Side-chain preferences of a nanobody modelled against ribonuclease VapC

The target was VapC, a bacterial ribonuclease that serves as the toxin of VapBC toxin-antitoxin systems. The site was a largely helical surface, bordered by a loop, where acidic side chains lay close to hydrophobic ones. All structures and outcomes described here were computed, and none was tested experimentally.

Target sequence: MILLDTHALVWADSDVKKLGRRSRGLIERLWSRGEVAVSALSFWEVAVLQAARRLDLPMPAAQWRTELLDGGLKEVPVDGAIALRAAGLGALPGDPIDRLIVATALERGAALMTADEGLLGWEHALKRHDARL

Starting nanobody sequence: EVQLVESGGGVVQPGGSLRLSCAASGFTISDSIMYWYRQAAGIERELIASINPRGRTYYVDSVKGRFTISRDNSENTMYLQMNSLRAEDTGLYYCASRRPFFEIRGGEPLFYWGQGTLVTVSS

Predicted complex (target, then binder):
Amino acid sequence: MILLDTHALVWADSDVKKLGRRSRGLIERLWSRGEVAVSALSFWEVAVLQAARRLDLPMPAAQWRTELLDGGLKEVPVDGAIALRAAGLGALPGDPIDRLIVATALERGAALMTADEGLLGWEHALKRHDARL
Amino acid sequence: EVQLVESGGGVVQPGGSLRLSCAASGFTISDSIMYWYRQAAGIERELIASINPRGRTYYVDSVKGRFTISRDNSENTMYLQMNSLRAEDTGLYYCASRRPFFEIRGGEPLFYWGQGTLVTVSS
């Protein structure tokens, strides 16, 4: 299973060349197996960015989510176990949303796909894929 | 080459009906998410209806119960049946398609758009 962070999800869906060829190939292979997931928080981030006109989607975020889930994307809700794990993470750089996304990956035994240099460089056993590659 | 060609637009009285067609070539519509968008003068395009490969439909509230999206896979054609038309339905109607999220693309567009067909609802 691979968990996409919010930007990796948007890049994969919007044909943005920022998503690396290896990352796109990995997503394509895992998609047919139902092994590509996002945190429910990624849709909150997308909706906030769309409302602020900082993200350009061709449809409302709610419909965009419906289409991705209908197409086979897995959504992981934020539950108490994830919240408590996020609170217990050590010196993780970034904002509180990053902590929750990392905790989601850890709770599900998933690798995290991200382009965030702070998350990629974090000293931890979490398996990570650089979304740019 | 992908092409989408709309037809069936015209002038109709309030309460009337029209059926729009979107003939597709260069891809199979049953493998794609298909959309109808509407653009009134001076306004951004709005999504009004969609149909996914499994036949699941979506309608914006302003057309729900009046418009029906459908497709004929043997003709590779999508339709929009528009009933009980109102003056506010006047606009340029576009069909669009979205490539499946994970097809190999080589830098191709995410959306393909038709040129539009004009619908005018006036007395």

Residues are numbered sequentially along each chain, not by an antibody scheme. In the starting model, CDR1 lay against target M59 and E67, CDR2 met Q63 and D70, and CDR3 covered the region around D13 and W31. Each candidate carried one or more swaps in the nanobody and was compared with its parent, the best design so far, called the incumbent.

The first candidate, Y35->V + R98->K + F102->M, was predicted to bind more tightly and became the incumbent. In CDR1, Y35 had touched target M59 and hydrogen bonded to E67, whereas valine made no lasting contact. In CDR3, R98 had formed salt bridges with target D13 and E67; lysine kept the first and rested against M59. Methionine took over the phenylalanine's contact with target W31, and binder R56 gained one with target T66. This comparison alone could not divide the credit.

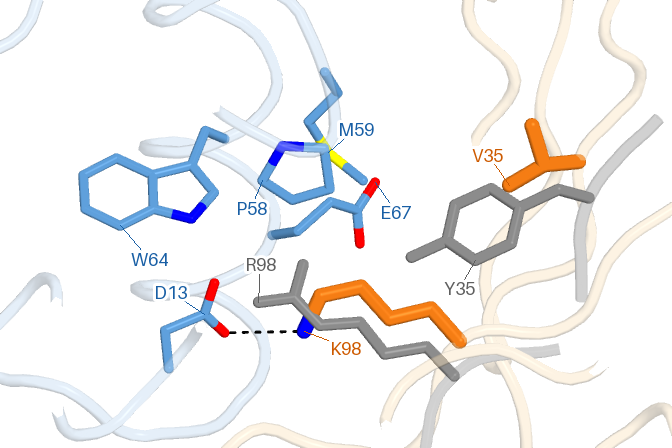
R98->K and Y35->V are shown near target D13, P58, M59, W64 and E67, with old side chains gray, new ones orange and target residues blue. In every panel, a dashed line is a polar contact in that particular model; a bond that most other predictions lack is treated as absent in the text.

With R56->L + K98->Y + I104->H, the nanobody was predicted to bind far more weakly. Binder R56 and K98 had paired with target D70 and D13, respectively, and I104 had leaned on target R24. The candidate could not be placed reliably, so its contacts were unknown, but removing two positive charges from an acidic site was a plausible cause.

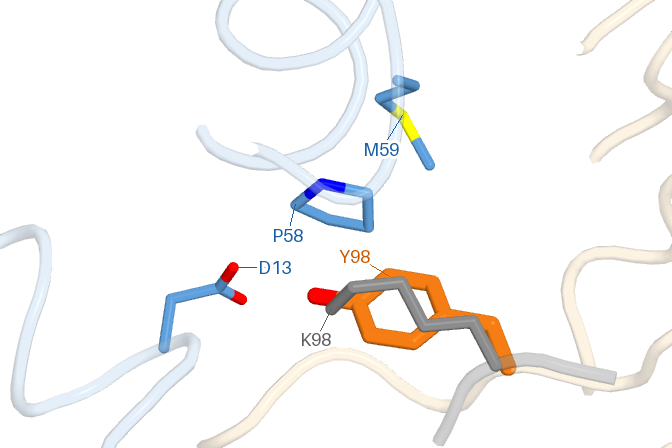
K98->Y is shown beside target D13, P58 and M59, with the candidate laid onto the incumbent's pose.

R54->N + K98->R + I104->L was predicted to bind much more weakly too. Binder R54 had only grazed target D70, while K98 had engaged target D13 and M59 and I104 had met target R24. No dependable complex emerged, and the old contacts did not reveal which swap was responsible.

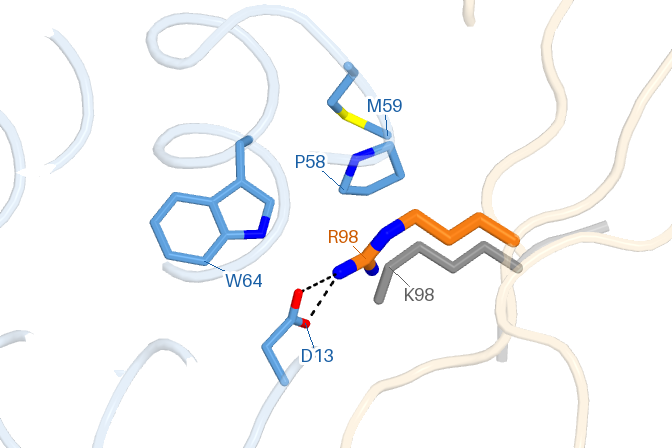
K98->R is shown among target D13, P58, M59 and W64.

The reversion V35->Y was predicted to bind more weakly. Tyrosine reached target M59, where valine had no regular partner, but the hydrogen bond from binder S50 to target Q63 disappeared. The ring may have disturbed its neighbours by more than its own contact was worth.

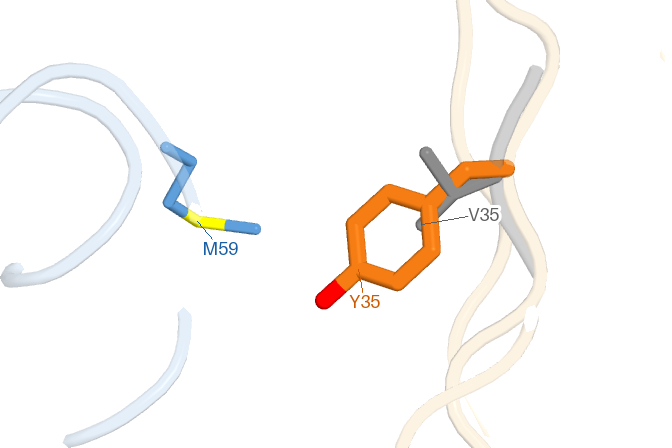
V35->Y is shown next to target M59.

S50->E, in CDR2, gave a candidate predicted to bind far more weakly. Serine had supplied the hydrogen bond to target Q63, and with glutamate the binding mode was unresolved. A longer, negatively charged side chain probably fitted poorly so near target E67.

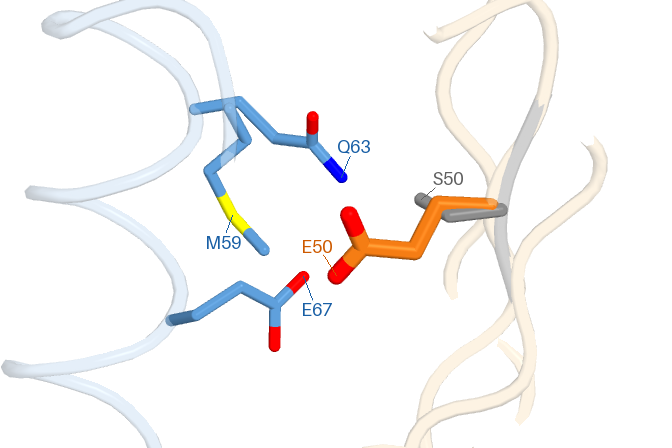
S50->E is overlaid on the incumbent's pose, with target M59, Q63 and E67.

The combination R54->H + F101->E + M102->N was expected to bind much more weakly. Binder F101 had sat among target L9, A12, D13, W31 and L68, with binder M102 also against W31, whereas R54 had scarcely reached target D70. The candidate had no trustworthy placement. Making two hydrophobic CDR3 residues polar seemed the likeliest cause, although the swaps were not separated.

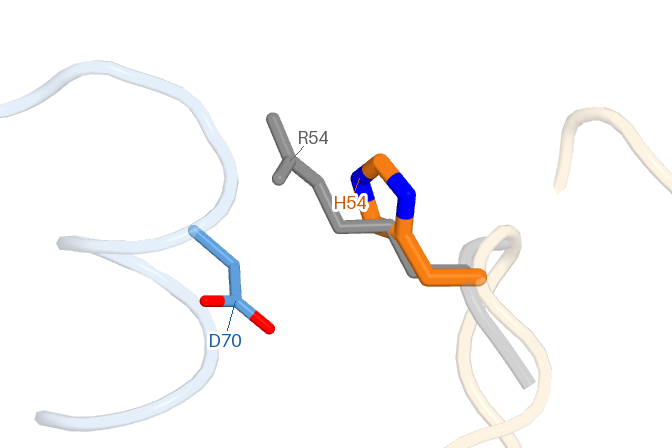
R54->H is shown near target D70, with the candidate superimposed on the incumbent's pose.

On its own, M102->V was predicted to bind far more weakly. Methionine had lain against target W31, and the valine candidate found no convincing orientation. A short, branched side chain may have lacked the reach and flexibility to follow this surface.

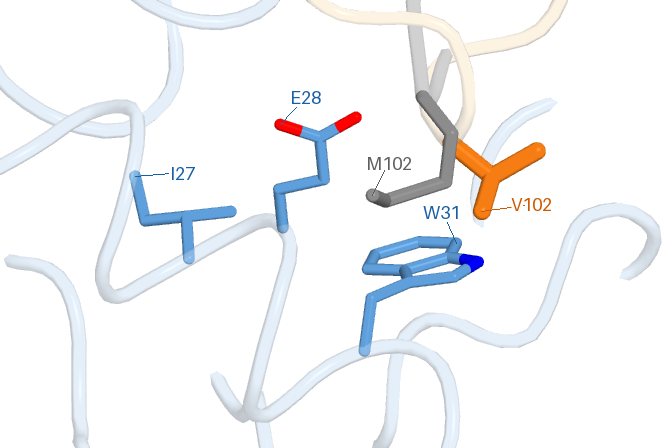
M102->V is shown with target I27, E28 and W31.

For S50->H + F101->H + M102->Y, the prediction was again much weaker binding. The swaps replaced the serine bonded to target Q63 and both hydrophobic residues beside target W31, leaving no reliable model. Extra bulk at binder positions 50 and 102 or a more polar ring at 101 could each have contributed.

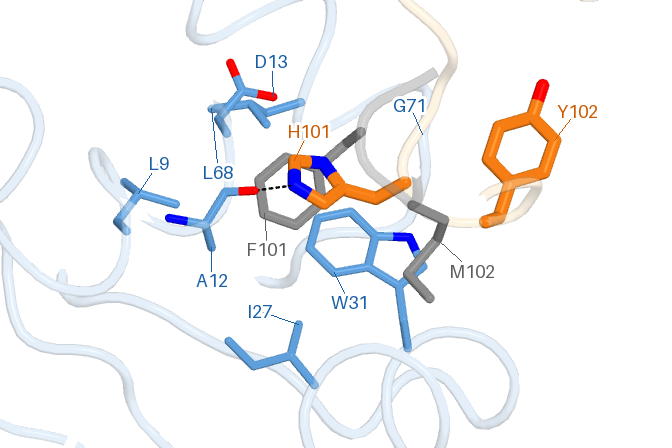
F101->H and M102->Y are shown among target L9, A12, D13, I27, W31, L68 and G71.

In CDR1, I33->W was predicted to bind far more weakly. Isoleucine had rested on target E67, but the contacts of tryptophan could not be established. Its indole ring was perhaps too large for the space against this helix.

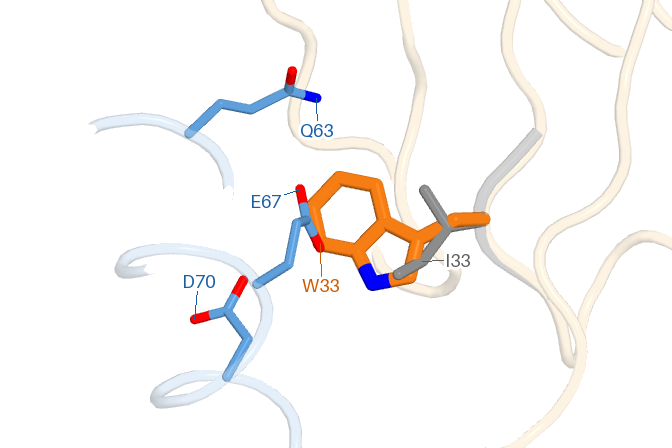
I33->W is laid onto the incumbent's pose beside target Q63, E67 and D70.

The CDR3 swap I104->L was predicted to bind more tightly and was carried forward. Isoleucine had leaned on target R24; leucine instead met target V16, while its backbone hydrogen bonded to R24. Framework residue L47 lost its contact with target M59. Moving the side-chain branch away from the backbone may have let the loop settle better. The result also suggested that this swap was not what had harmed the earlier triple containing it.

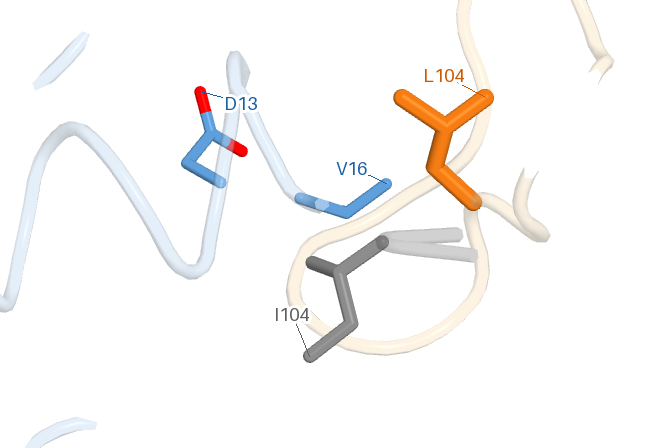
I104->L is shown with target D13 and V16, the earlier binder laid onto the candidate's pose.

The reversion M102->F was expected to bind much more weakly than this new incumbent. Methionine now lay against target I27 and E28, and with phenylalanine the complex became uncertain. Together with the valine result, this implied that the position favoured a flexible, unbranched chain over hydrophobicity alone.

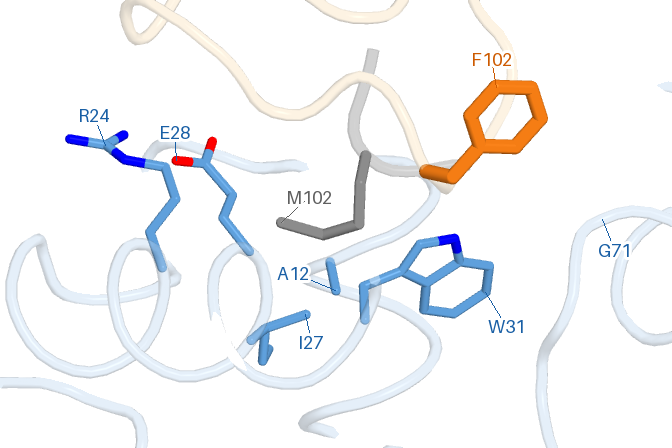
M102->F is shown among target A12, R24, I27, E28, W31 and G71.

F101->Y was predicted to bind far more weakly. Phenylalanine had occupied the largely nonpolar pocket formed by target L9, A12, D13, W31 and L68, and the tyrosine candidate could not be positioned with confidence. The added hydroxyl presumably lacked either room or a hydrogen-bonding partner.

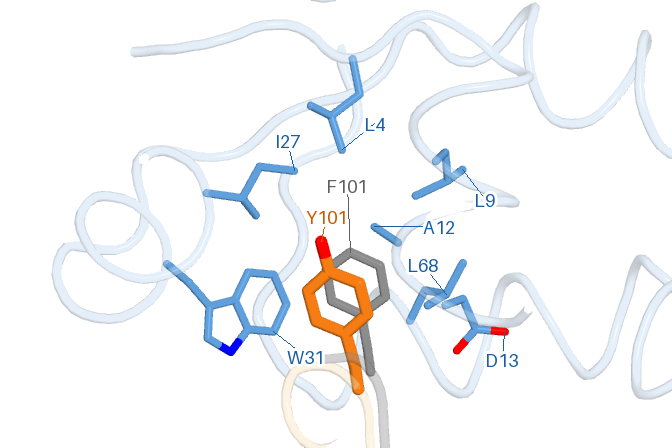
F101->Y is overlaid on the incumbent's pose among target L4, L9, A12, D13, I27, W31 and L68.

With I33->R, the nanobody was also predicted to bind much more weakly. Arginine might in principle have paired with target E67, which isoleucine had touched, but no credible arrangement appeared. As with tryptophan, the side chain may simply have been too big.

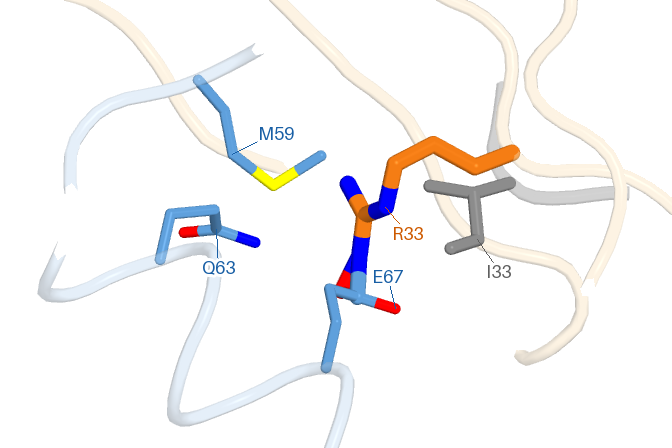
I33->R is shown near target M59, Q63 and E67.

G106->P was predicted to bind more tightly, and this candidate became the incumbent. The CDR3 glycine had only brushed target V16, whereas proline packed against it. The ring added nonpolar surface and may also have stiffened the loop in a suitable shape.

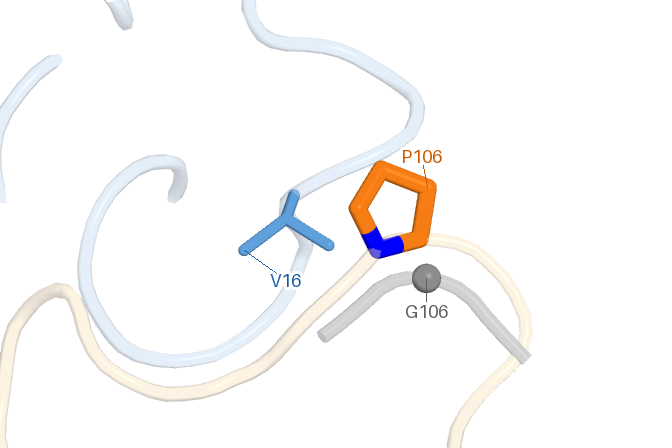
G106->P is shown beside target V16.

The single reversion K98->R was predicted to bind far more weakly. Lysine had formed a salt bridge with target D13 and touched P58. Arginine kept the bridge and added a hydrogen bond to the D13 backbone, but left P58. Elsewhere, binder L47 moved from target Q63 to M59 and binder P106 reached target R24, while binder S50 and F101 lost their contacts with target Q63 and A12, respectively. The larger charged group seemed to shift the wider interface unfavourably.

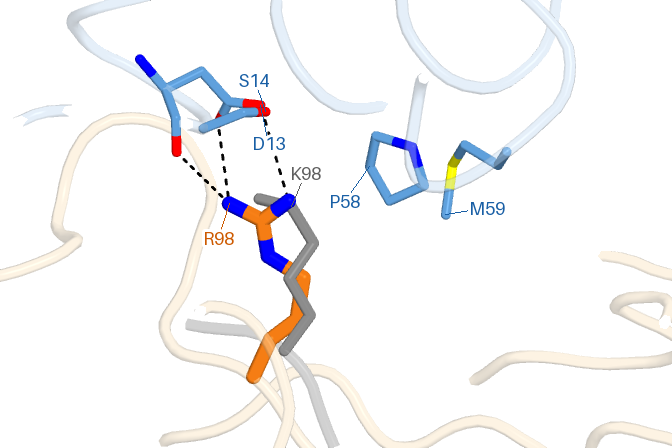
K98->R is shown with target D13, S14, P58 and M59.

R54->N + K98->R + E103->L was likewise expected to bind much more weakly. Binder R54 by now formed a salt bridge with target D70, which asparagine replaced with a hydrogen bond to that residue's backbone. R98 retained the bridge to target D13, and neither residue at binder position 103 made steady contact. Binder P106 gained target R24, but M102 and L104 both lost their backbone hydrogen bonds to it. Since K98->R had been costly alone, the effects of the other swaps remained unclear.

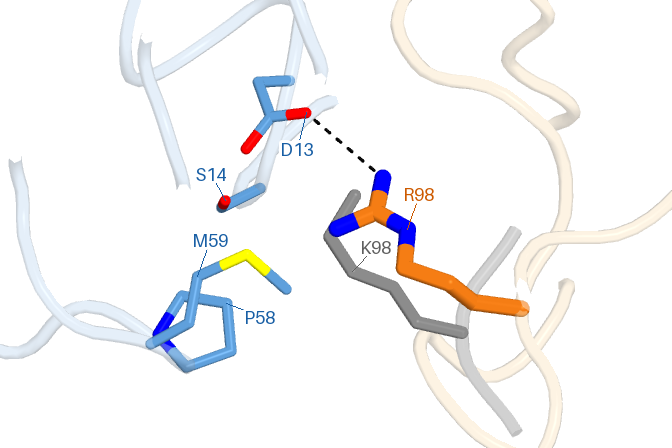
The K98->R swap of this candidate is shown near target D13, S14, P58 and M59.

Repeated with P106 in place, F101->Y was again predicted to bind far more weakly. Phenylalanine had filled the same target pocket, and tyrosine once more yielded no dependable complex, supporting the inference that the hydroxyl was poorly tolerated.

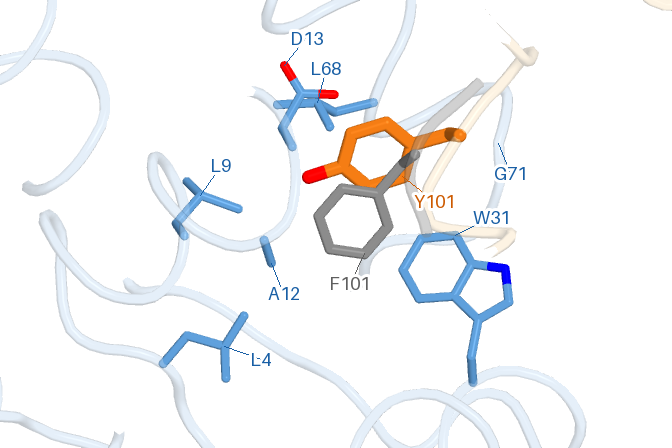
F101->Y is shown among target L4, L9, A12, D13, W31, L68 and G71.

In CDR2, N52->K produced a candidate predicted to bind much more weakly. Asparagine had hydrogen bonded to target E67 and D70, and the lysine candidate had no clear placement. Despite its complementary charge, lysine was probably too long to reproduce that geometry.

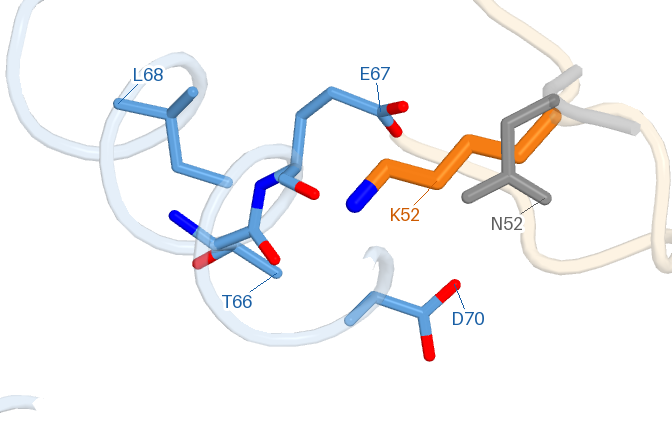
N52->K is laid onto the incumbent's pose with target T66, E67, L68 and D70.

The best design overall carried Y35->V + R98->K + F102->M + I104->L + G106->P. It was predicted to bind far more tightly than the starting nanobody, and its interface was modelled with confidence.

Final nanobody sequence: EVQLVESGGGVVQPGGSLRLSCAASGFTISDSIMVWYRQAAGIERELIASINPRGRTYYVDSVKGRFTISRDNSENTMYLQMNSLRAEDTGLYYCASKRPFMELRPGEPLFYWGQGTLVTVSS

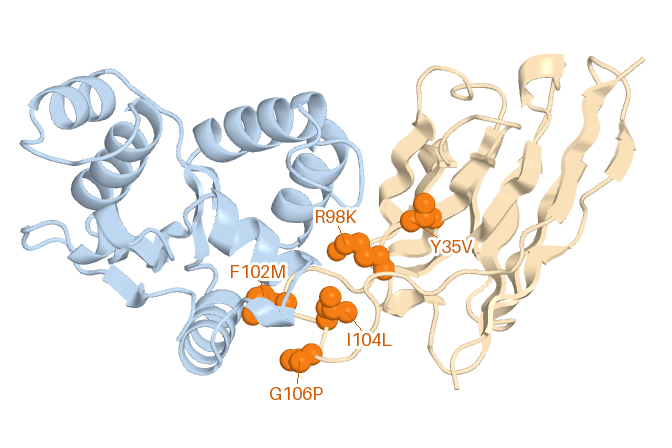
The whole final complex is shown with the target pale blue, the binder pale orange and the side chains that differ from the start as orange spheres.

Taken together, the predictions favoured a binder with a closely fitted, hydrophobic CDR3. This meant phenylalanine at 101 in the pocket around target L9, W31 and L68, flexible methionine at 102 against target I27 and W31, and leucine at 104 and proline at 106 on target V16, with the loop backbone bonded to target R24. The acidic parts of the site were best met by lysine at 98 for target D13, asparagine at 52 for target E67 and D70, and arginines at 54 and 56 for target D70, although neither arginine was varied alone. Modest size was preferred near target M59, Q63 and E67, where the binder had isoleucine at 33, valine at 35 and serine at 50.

The predictions disfavoured bulky residues at binder positions 33 and 35, glutamate at 50, added polarity at 101, and valine or an aromatic ring at 102. They also argued against choosing by charge alone, since arginine at 33 or 98 and lysine at 52 all fared poorly beside acidic target residues.